Mutating a minibinder against a Puia response regulator receiver protein

The target is a response regulator receiver protein from Puia, possibly just one domain of it.

Target sequence: MDINILAVGREAAILQVVERLINSHEGWHATIATTEQEAINAFKAKPYTIVFVCAGFSAQEEENLRQRLTQLDAAVVVTRHFGGGSGLLENEILGILATK

Starting minibinder, 94 residues: SKKFKKKLYQLVGGVVDMLKELEDAVPKEDRKDYEKAIKELKKIAKMKDAKKVGKKYIKLFEKYIKKMKGPKSKRILSQYLKAFKEFLEEFGNQ

Here is the predicted structure of the unmutated complex.
Amino acid sequence: MDINILAVGREAAILQVVERLINSHEGWHATIATTEQEAINAFKAKPYTIVFVCAGFSAQEEENLRQRLTQLDAAVVVTRHFGGGSGLLENEILGILATK
Amino acid sequence: SKKFKKKLYQLVGGVVDMLKELEDAVPKEDRKDYEKAIKELKKIAKMKDAKKVGKKYIKLFEKYIKKMKGPKSKRILSQYLKAFKEFLEEFGNQ
Repeated sequence: MDINILAVGREAAILQVVERLINSHEGWHATIATTEQEAINAFKAKPYTIVFVCAGFSAQEEENLRQRLTQLDAAVVVTRHFGGGSGLLENEILGILATK
Repeated sequence: SKKFKKKLYQLVGGVVDMLKELEDAVPKEDRKDYEKAIKELKKIAKMKDAKKVGKKYIKLFEKYIKKMKGPKSKRILSQYLKAFKEFLEEFGNQ
């Protein structure tokens, strides 16, 4: 079954690479957002399994977003991504999916 | 701890990979120094002393942020420096 992954961060160039890496996997579909409001709007438009909070969001911004998104969908996993790519990102996603 | 060291090396290696993927987004005027930063980070990723890895990562990024001429190059490197410091703060209790 296909899953939607939302990546939220402040630098568009970094998010575009994250988006490309996620989308390179069959069945994984990335959306990117550079603001809290953009993330919330994307989240309301379709269901997401995972939300990565990337660099550029503070711990408080991350927690605010977690509270807002889990109120909309209690099953979503919101987690911080510290900037790895390729295999690290894949392993993070697979690890989260294994808990479902 | 052993779990922290594993996560540290995974992150540093992952950042090497991300910086390579970001090369096309770096303005040409900064490209040579950006490539030098990647080469130095690869050497840091192979060091056996985890405490030195953390310190050298920070100094490497501080050095190359100052060398970057364009604001986009500075923003990219600054985000990886900030993320690394956050990682250390969350997981760096040895």

Every structure and every effect described here comes from computational prediction, and none has been confirmed by experiment.

The first mutant carries Q79→N and A83→G, both in the binder's helix 4. It is predicted to be a far worse binder than the starting design, which remains the parent sequence. Binder Q79 originally lies against target E11, I14 and A55, and binder A83 against target F82. The mutant cannot be placed reliably on the target, so its contacts are unknown. Shortening two interface side chains may remove too much packing, and both replacements are poor helix formers.

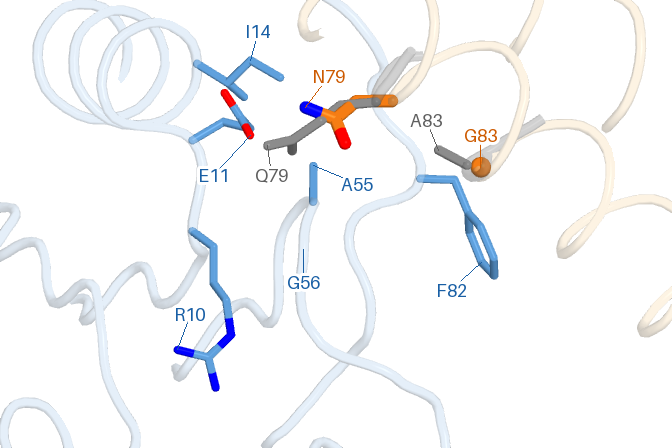
Q79→N and A83→G near target E11, I14, A55 and F82, with old side chains in gray, new ones in orange and target residues in blue. Here and below, any dashes link polar atoms that lie close in one sampled model; some don't hold up in repeat predictions, and the text doesn't count them.

Pairing V15→T in helix 1 with E29→A in helix 2 is unfavorable for predicted binding, and neither is kept. Binder V15 only grazes target G83 and G84, and threonine grazes just G84. Position 29 has no stable contact with the target either way, so the contacts do not explain the loss.

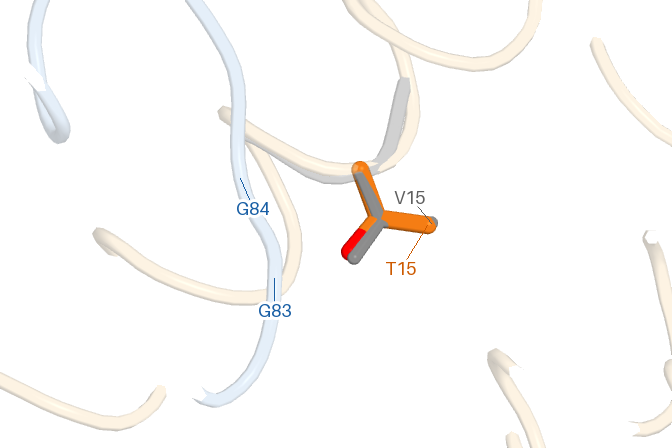
V15→T beside target G83 and G84.

After L11→R, M18→K, A25→Q and E90→S, predicted binding deteriorates sharply and the mutant is discarded. No dependable pose emerges. In the parent sequence, L11 covers target F82 and G83, and M18 covers target V17, G84 and G85, while A25 and E90 hardly reach the target. Putting charges on two hydrophobic contact residues is the likeliest problem, although no mutation is isolated.

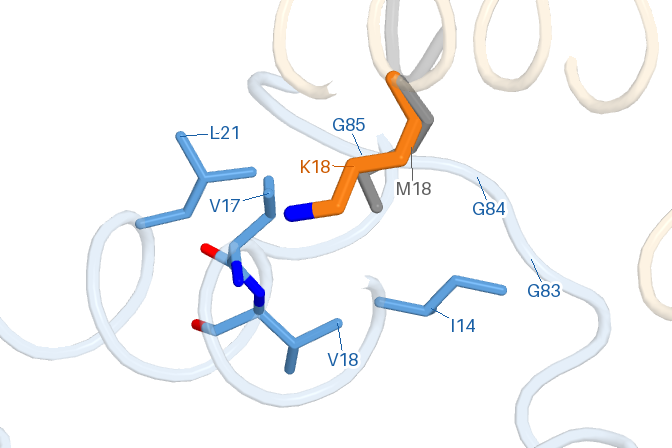
M18→K laid onto the parent's pose, near target V17, G84 and G85.

Together, R75→K and A83→V in helix 4 strongly disfavor modelled binding, so the parent sequence stays. Binder R75 forms a salt bridge with target E11, whereas lysine keeps the charge and the contact but loses the bridge. Valine at 83 meets target F82, as alanine does. Arginine's reach and forked tip may matter here, or the branched valine may fit poorly.

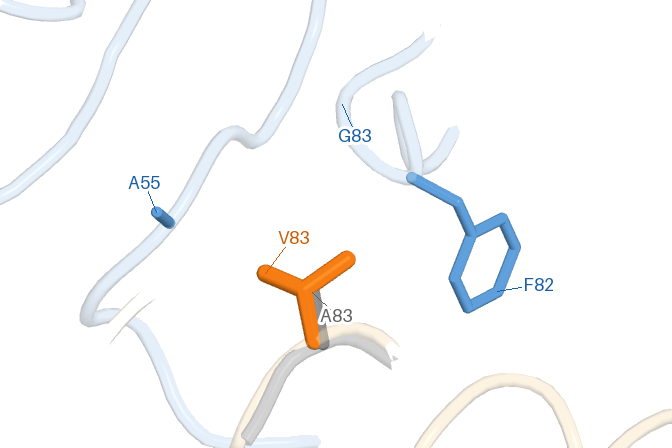
A83→V beside target A55, F82 and G83.

The mutant with L11→F, D17→L, E21→Q and Q79→N is a much poorer predicted binder than the parent sequence and is dropped. Its placement is too uncertain to read contacts from. Glutamine cannot reproduce the salt bridge from binder E21 to target R20, and the packing residues at binder positions 11 and 79 change too, so the cause stays open.

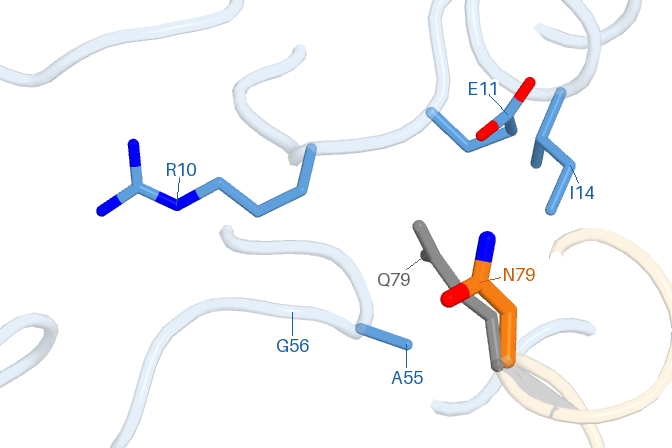
Q79→N superimposed on the parent's pose, near target E11, I14 and A55.

L22→I with Q79→W is computed to be highly unfavorable and is not retained. Binder L22 spans target A13, I14 and V17, but isoleucine reaches only V17. Tryptophan keeps the glutamine's partners and adds target G83. Elsewhere, binder E21 leaves target V17 and R20 to hydrogen bond with target S86, while binder M18 and E86 pick up target L21 and A55, respectively. This suggests that the binder shifts, perhaps to accommodate the large ring.

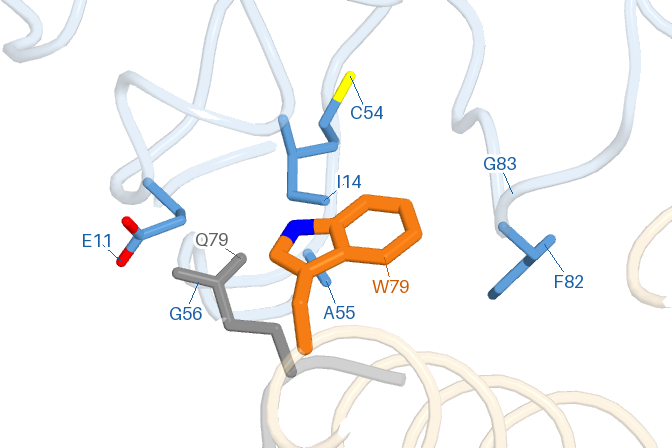
Q79→W among target E11, I14, A55 and G83.

With L11→F and R75→H, expected binding falls steeply, leaving the parent sequence in place. There is no trustworthy pose to inspect. Histidine is shorter than arginine and mostly neutral, so it probably cannot hold the salt bridge to target E11. Its effect cannot be separated from that of the phenylalanine, which replaces the leucine on target F82 and G83.

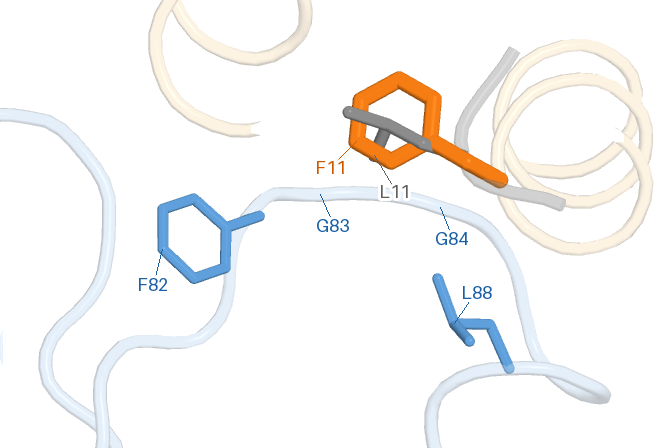
L11→F near target F82, G83, G84 and L88.

Combining D17→H with R75→A heavily disfavors predicted binding, and both are set aside. Histidine reaches target L21 and S86, where aspartate has no lasting contact. Alanine, however, only brushes target E11, and binder A83 loses its packing against target F82. Lysine, histidine and alanine at 75 have now all accompanied large losses, which points to the arginine salt bridge.

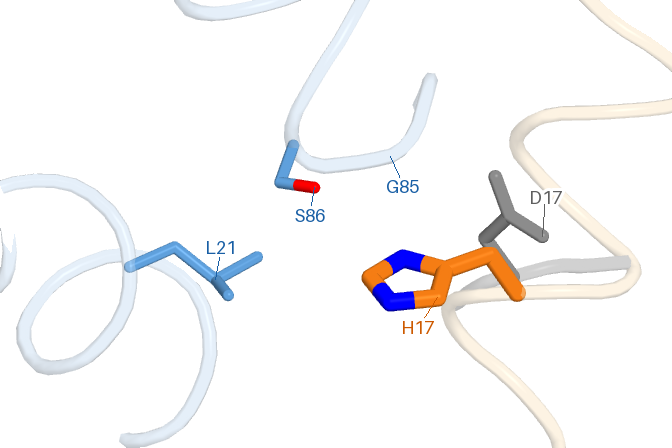
D17→H beside target L21, G85 and S86.

The D17→E and Q79→T mutant is predicted to bind better than the parent sequence and takes its place. Binder E17 lies against target G85 and S86 and hydrogen bonds with S86, including its backbone. One extra methylene apparently brings the carboxylate within reach of this loop. Threonine at 79 keeps target I14 and A55 but gives up E11, and binder A83 loosens from target F82. The hydrogen bonds are a plausible source of the gain, though the two mutations arrive together.

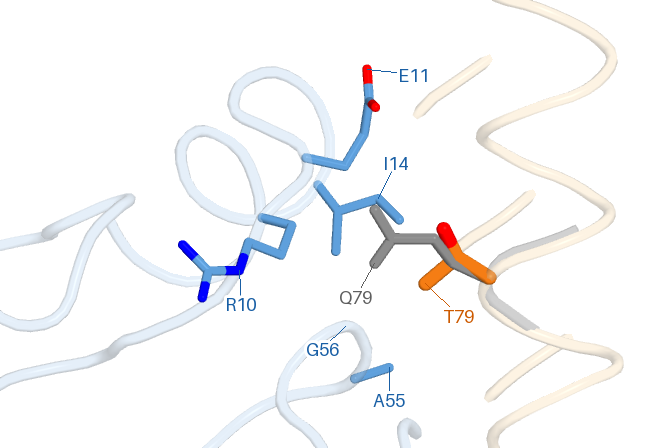
Q79→T near target E11, I14 and A55.

The set V15→T, E21→L, A83→G and E90→V is favorable for modelled binding, and all four join the parent sequence. Leucine at binder position 21 gives up the salt bridge to target R20, keeps target V17 and adds the target's own L21. Valine at 90 rests on target F82, which glutamate only skims. T15 and G83 on the binder remain marginal, while binder L11 loses target F82 and binder M18 loses target G84. The new hydrophobic packing seems to outweigh these losses. Both V15→T and A83→G appear in earlier losing mutants, so a poor combination does not condemn each member.

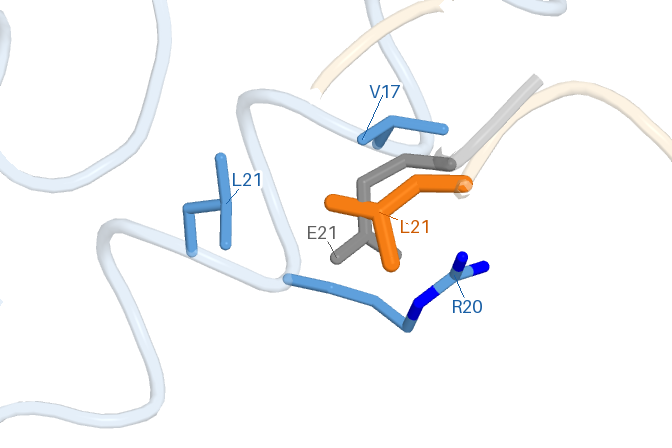
E21→L facing target V17, R20 and L21.

After T79→Q and V90→K, predicted binding remains comparable, and the parent sequence is unchanged. Glutamine touches target I14 and A55, where threonine now touches only I14. Lysine still lies on target F82, presumably through its aliphatic stem. New contacts from binder L11 to target L88 and binder K82 to target A55 bring no clear net gain.

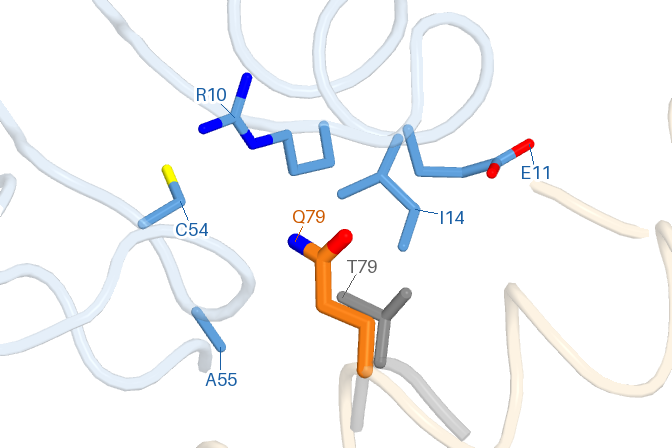
T79→Q near target I14 and A55.

L11→K together with F91→L strongly disfavors computed binding, and neither carries forward. Lysine keeps the contact with target G83 and hydrogen bonds to the backbone of target F82, and binder M18 regains target G84. Leucine at 91, however, loses the phenylalanine's contact with target F82. A new hydrogen bond may not repay lost aromatic packing plus the cost of partly burying a charge.

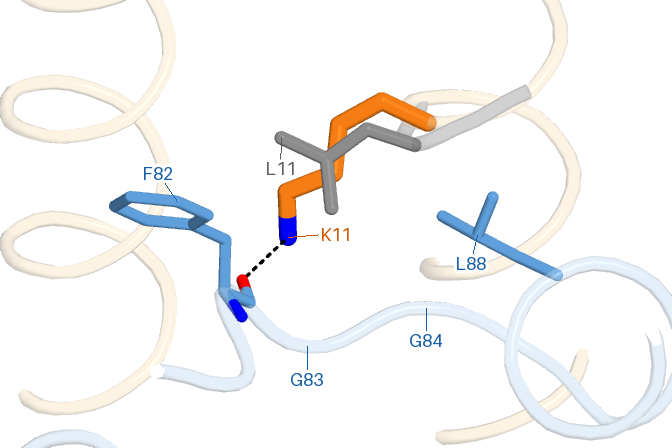
L11→K beside target F82 and G83.

The mutant bearing L11→F and Y80→I is a better predicted binder and becomes the parent sequence. Where leucine meets only target G83, phenylalanine spreads across target F82, G83, G84 and L88. Isoleucine at 80 has much less contact with target I14 than tyrosine does. Binder T79 gains target E11, and binder E17 lets go of target G85. A flat ring plausibly suits the exposed backbone of a glycine-rich loop. The earlier losses involving L11→F may therefore reflect its companion mutations or the different background.

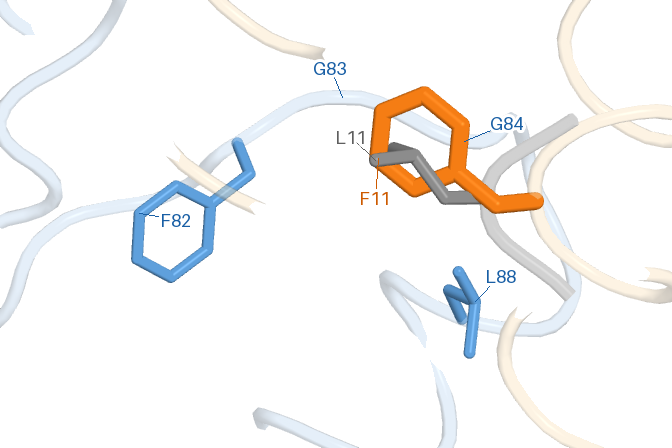
L11→F alongside target F82, G83, G84 and L88.

G14→H plus V90→A is very unfavorable in the prediction, and the mutant is dropped. Binder G14 barely reaches target G84 and G85, whereas histidine presses on both and on target G87 and L88. Meanwhile, binder F11 loses target G84 and L88, and binder Q10 also loses L88. Alanine at 90 still meets target F82. The histidine probably occupies room that the loop needs to settle against helix 1.

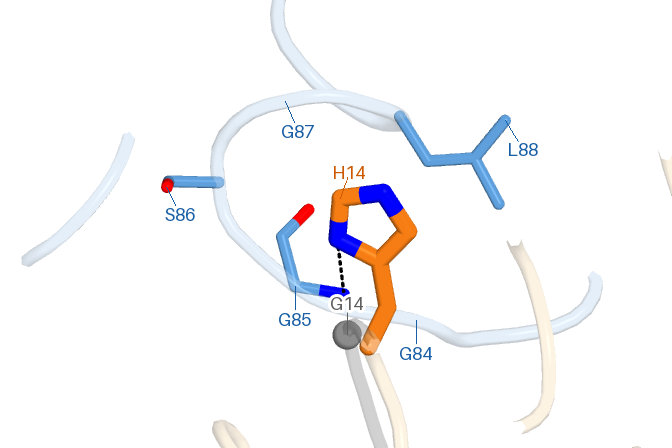
G14→H beside target G84, G85, G87 and L88.

Following F11→I, E17→D, L22→I and F87→K, modelled binding deteriorates severely, so the parent sequence stands. No reliable complex is obtained. The mutations remove two rings that contact target F82, shorten the side chain that hydrogen bonds with target S86, and reshape the one on target A13, I14 and V17. Any of these could contribute.

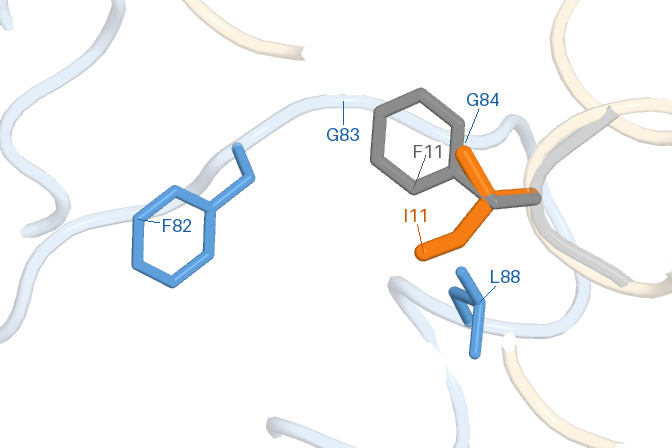
F11→I overlaid on the parent's pose, near target F82, G83, G84 and L88.

F11→G and M18→Y, both in helix 1, weigh heavily against predicted binding, and neither is kept. Glycine at 11 gives up the ring's packing against target F82, G83, G84 and L88 and only skims target G84, G85 and G87. Tyrosine at 18 keeps the methionine's contact with target V17, trades target G85 for I14, H81, G83 and G84, and hydrogen bonds with H81. Binder Q10 loses target L88, and binder E17 loses its packing against target S86. The tyrosine's new contacts apparently cannot make up for the missing phenylalanine, and its bulk may itself disturb the fit against the loop.

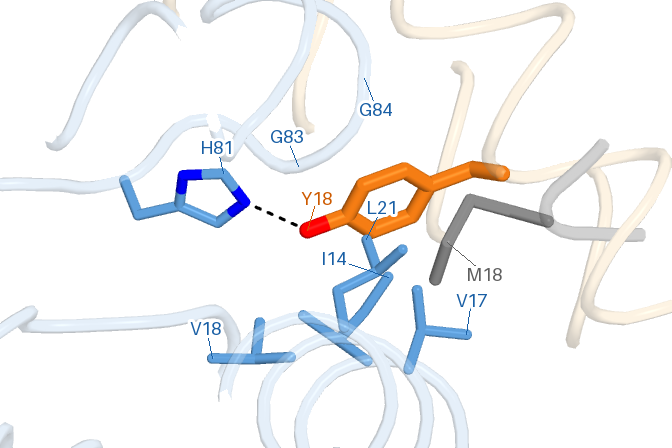
M18→Y among target I14, V17, H81, G83 and G84.

The mutant with L22→I and K82→L is predicted to be about as good a binder as the parent sequence and is not adopted. Isoleucine loses target A13 but holds I14 and V17, and binder I80 gains packing on target I14. Binder position 82 only grazes target G56 with either side chain. This tolerance hints that tryptophan is the bigger problem in the earlier L22→I and Q79→W mutant, though the backgrounds differ.

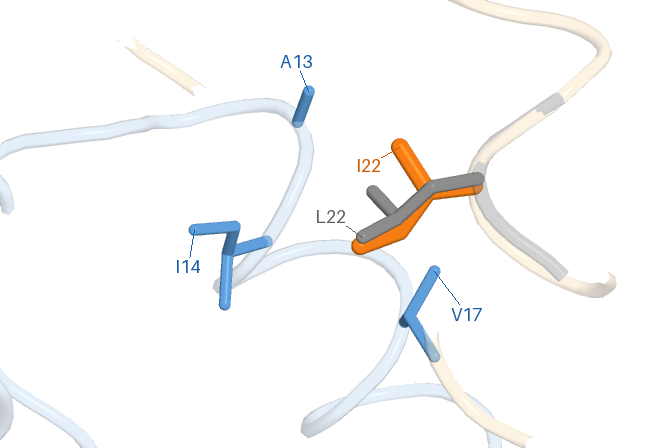
L22→I facing target A13, I14 and V17.

E17→L with V90→L is highly unfavorable for expected binding, and the mutant is rejected. Leucine at 17 loses the hydrogen bonds to target S86 and scarcely touches it, and binder M18 loses target G85. Leucine at 90 still contacts target F82. The lost polar anchor is the likelier explanation, although a cost from position 90 cannot be excluded.

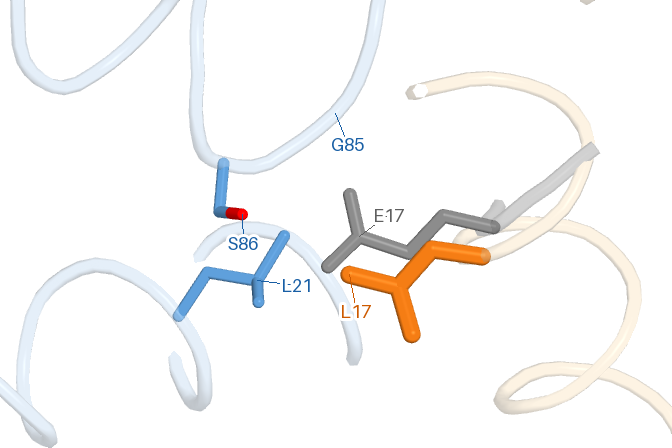
E17→L near target L21, G85 and S86.

The best design overall carries L11→F, V15→T, D17→E, E21→L, Q79→T, Y80→I, A83→G and E90→V. It is predicted to bind far better than the starting design, and its interface is modelled with confidence.

Final sequence: SKKFKKKLYQFVGGTVEMLKLLEDAVPKEDRKDYEKAIKELKKIAKMKDAKKVGKKYIKLFEKYIKKMKGPKSKRILSTILKGFKEFLEVFGNQ

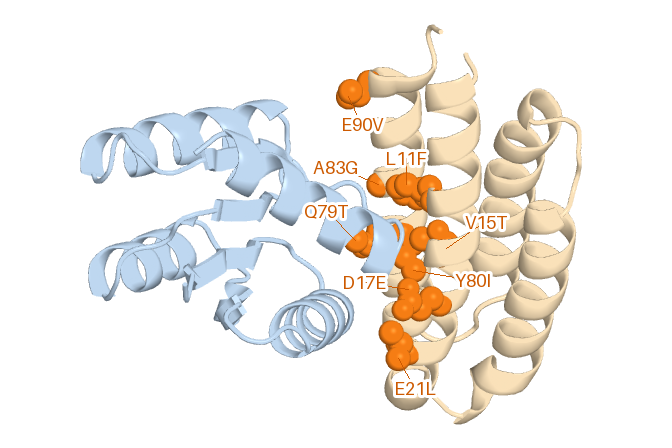
The whole final complex, with the target in pale blue, the binder in pale orange and side chains that differ from the start as orange spheres.

For this target, the predictions favor a binder that surrounds target F82 with hydrophobic side chains and fits closely against the glycine-rich loop that follows it. Binder F11, F87, V90 and F91 gather around F82, with F11 extending along the loop and joining binder Q10 on target L88. Position 90 appears to accept lysine as well. On the target helix bearing A13, I14, V17 and L21, the favored partners are nonpolar, here binder M18, L21 and L22, with isoleucine tolerated at 22 in the final background.

The favored polar residues seem to need reach as well as suitable chemistry: glutamate at binder position 17 for target S86, and arginine at 75 for target E11. Binder E86 also bridges to target R80, and binder I76 touches target E11, but neither is tested by mutation. At binder position 79, threonine or glutamine suits the patch around target I14 and A55.

The predictions argue against positive charges at binder positions 11, 18 and 87, asparagine or tryptophan at 79, replacing R75, and giving up the rings at 11, 87 or 91. They also caution against bulk near the loop, as with histidine at 14 or tyrosine at 18, where added contacts come with the loss of existing ones. Every mutant changes at least two residues, so each of these preferences is an inference from combinations.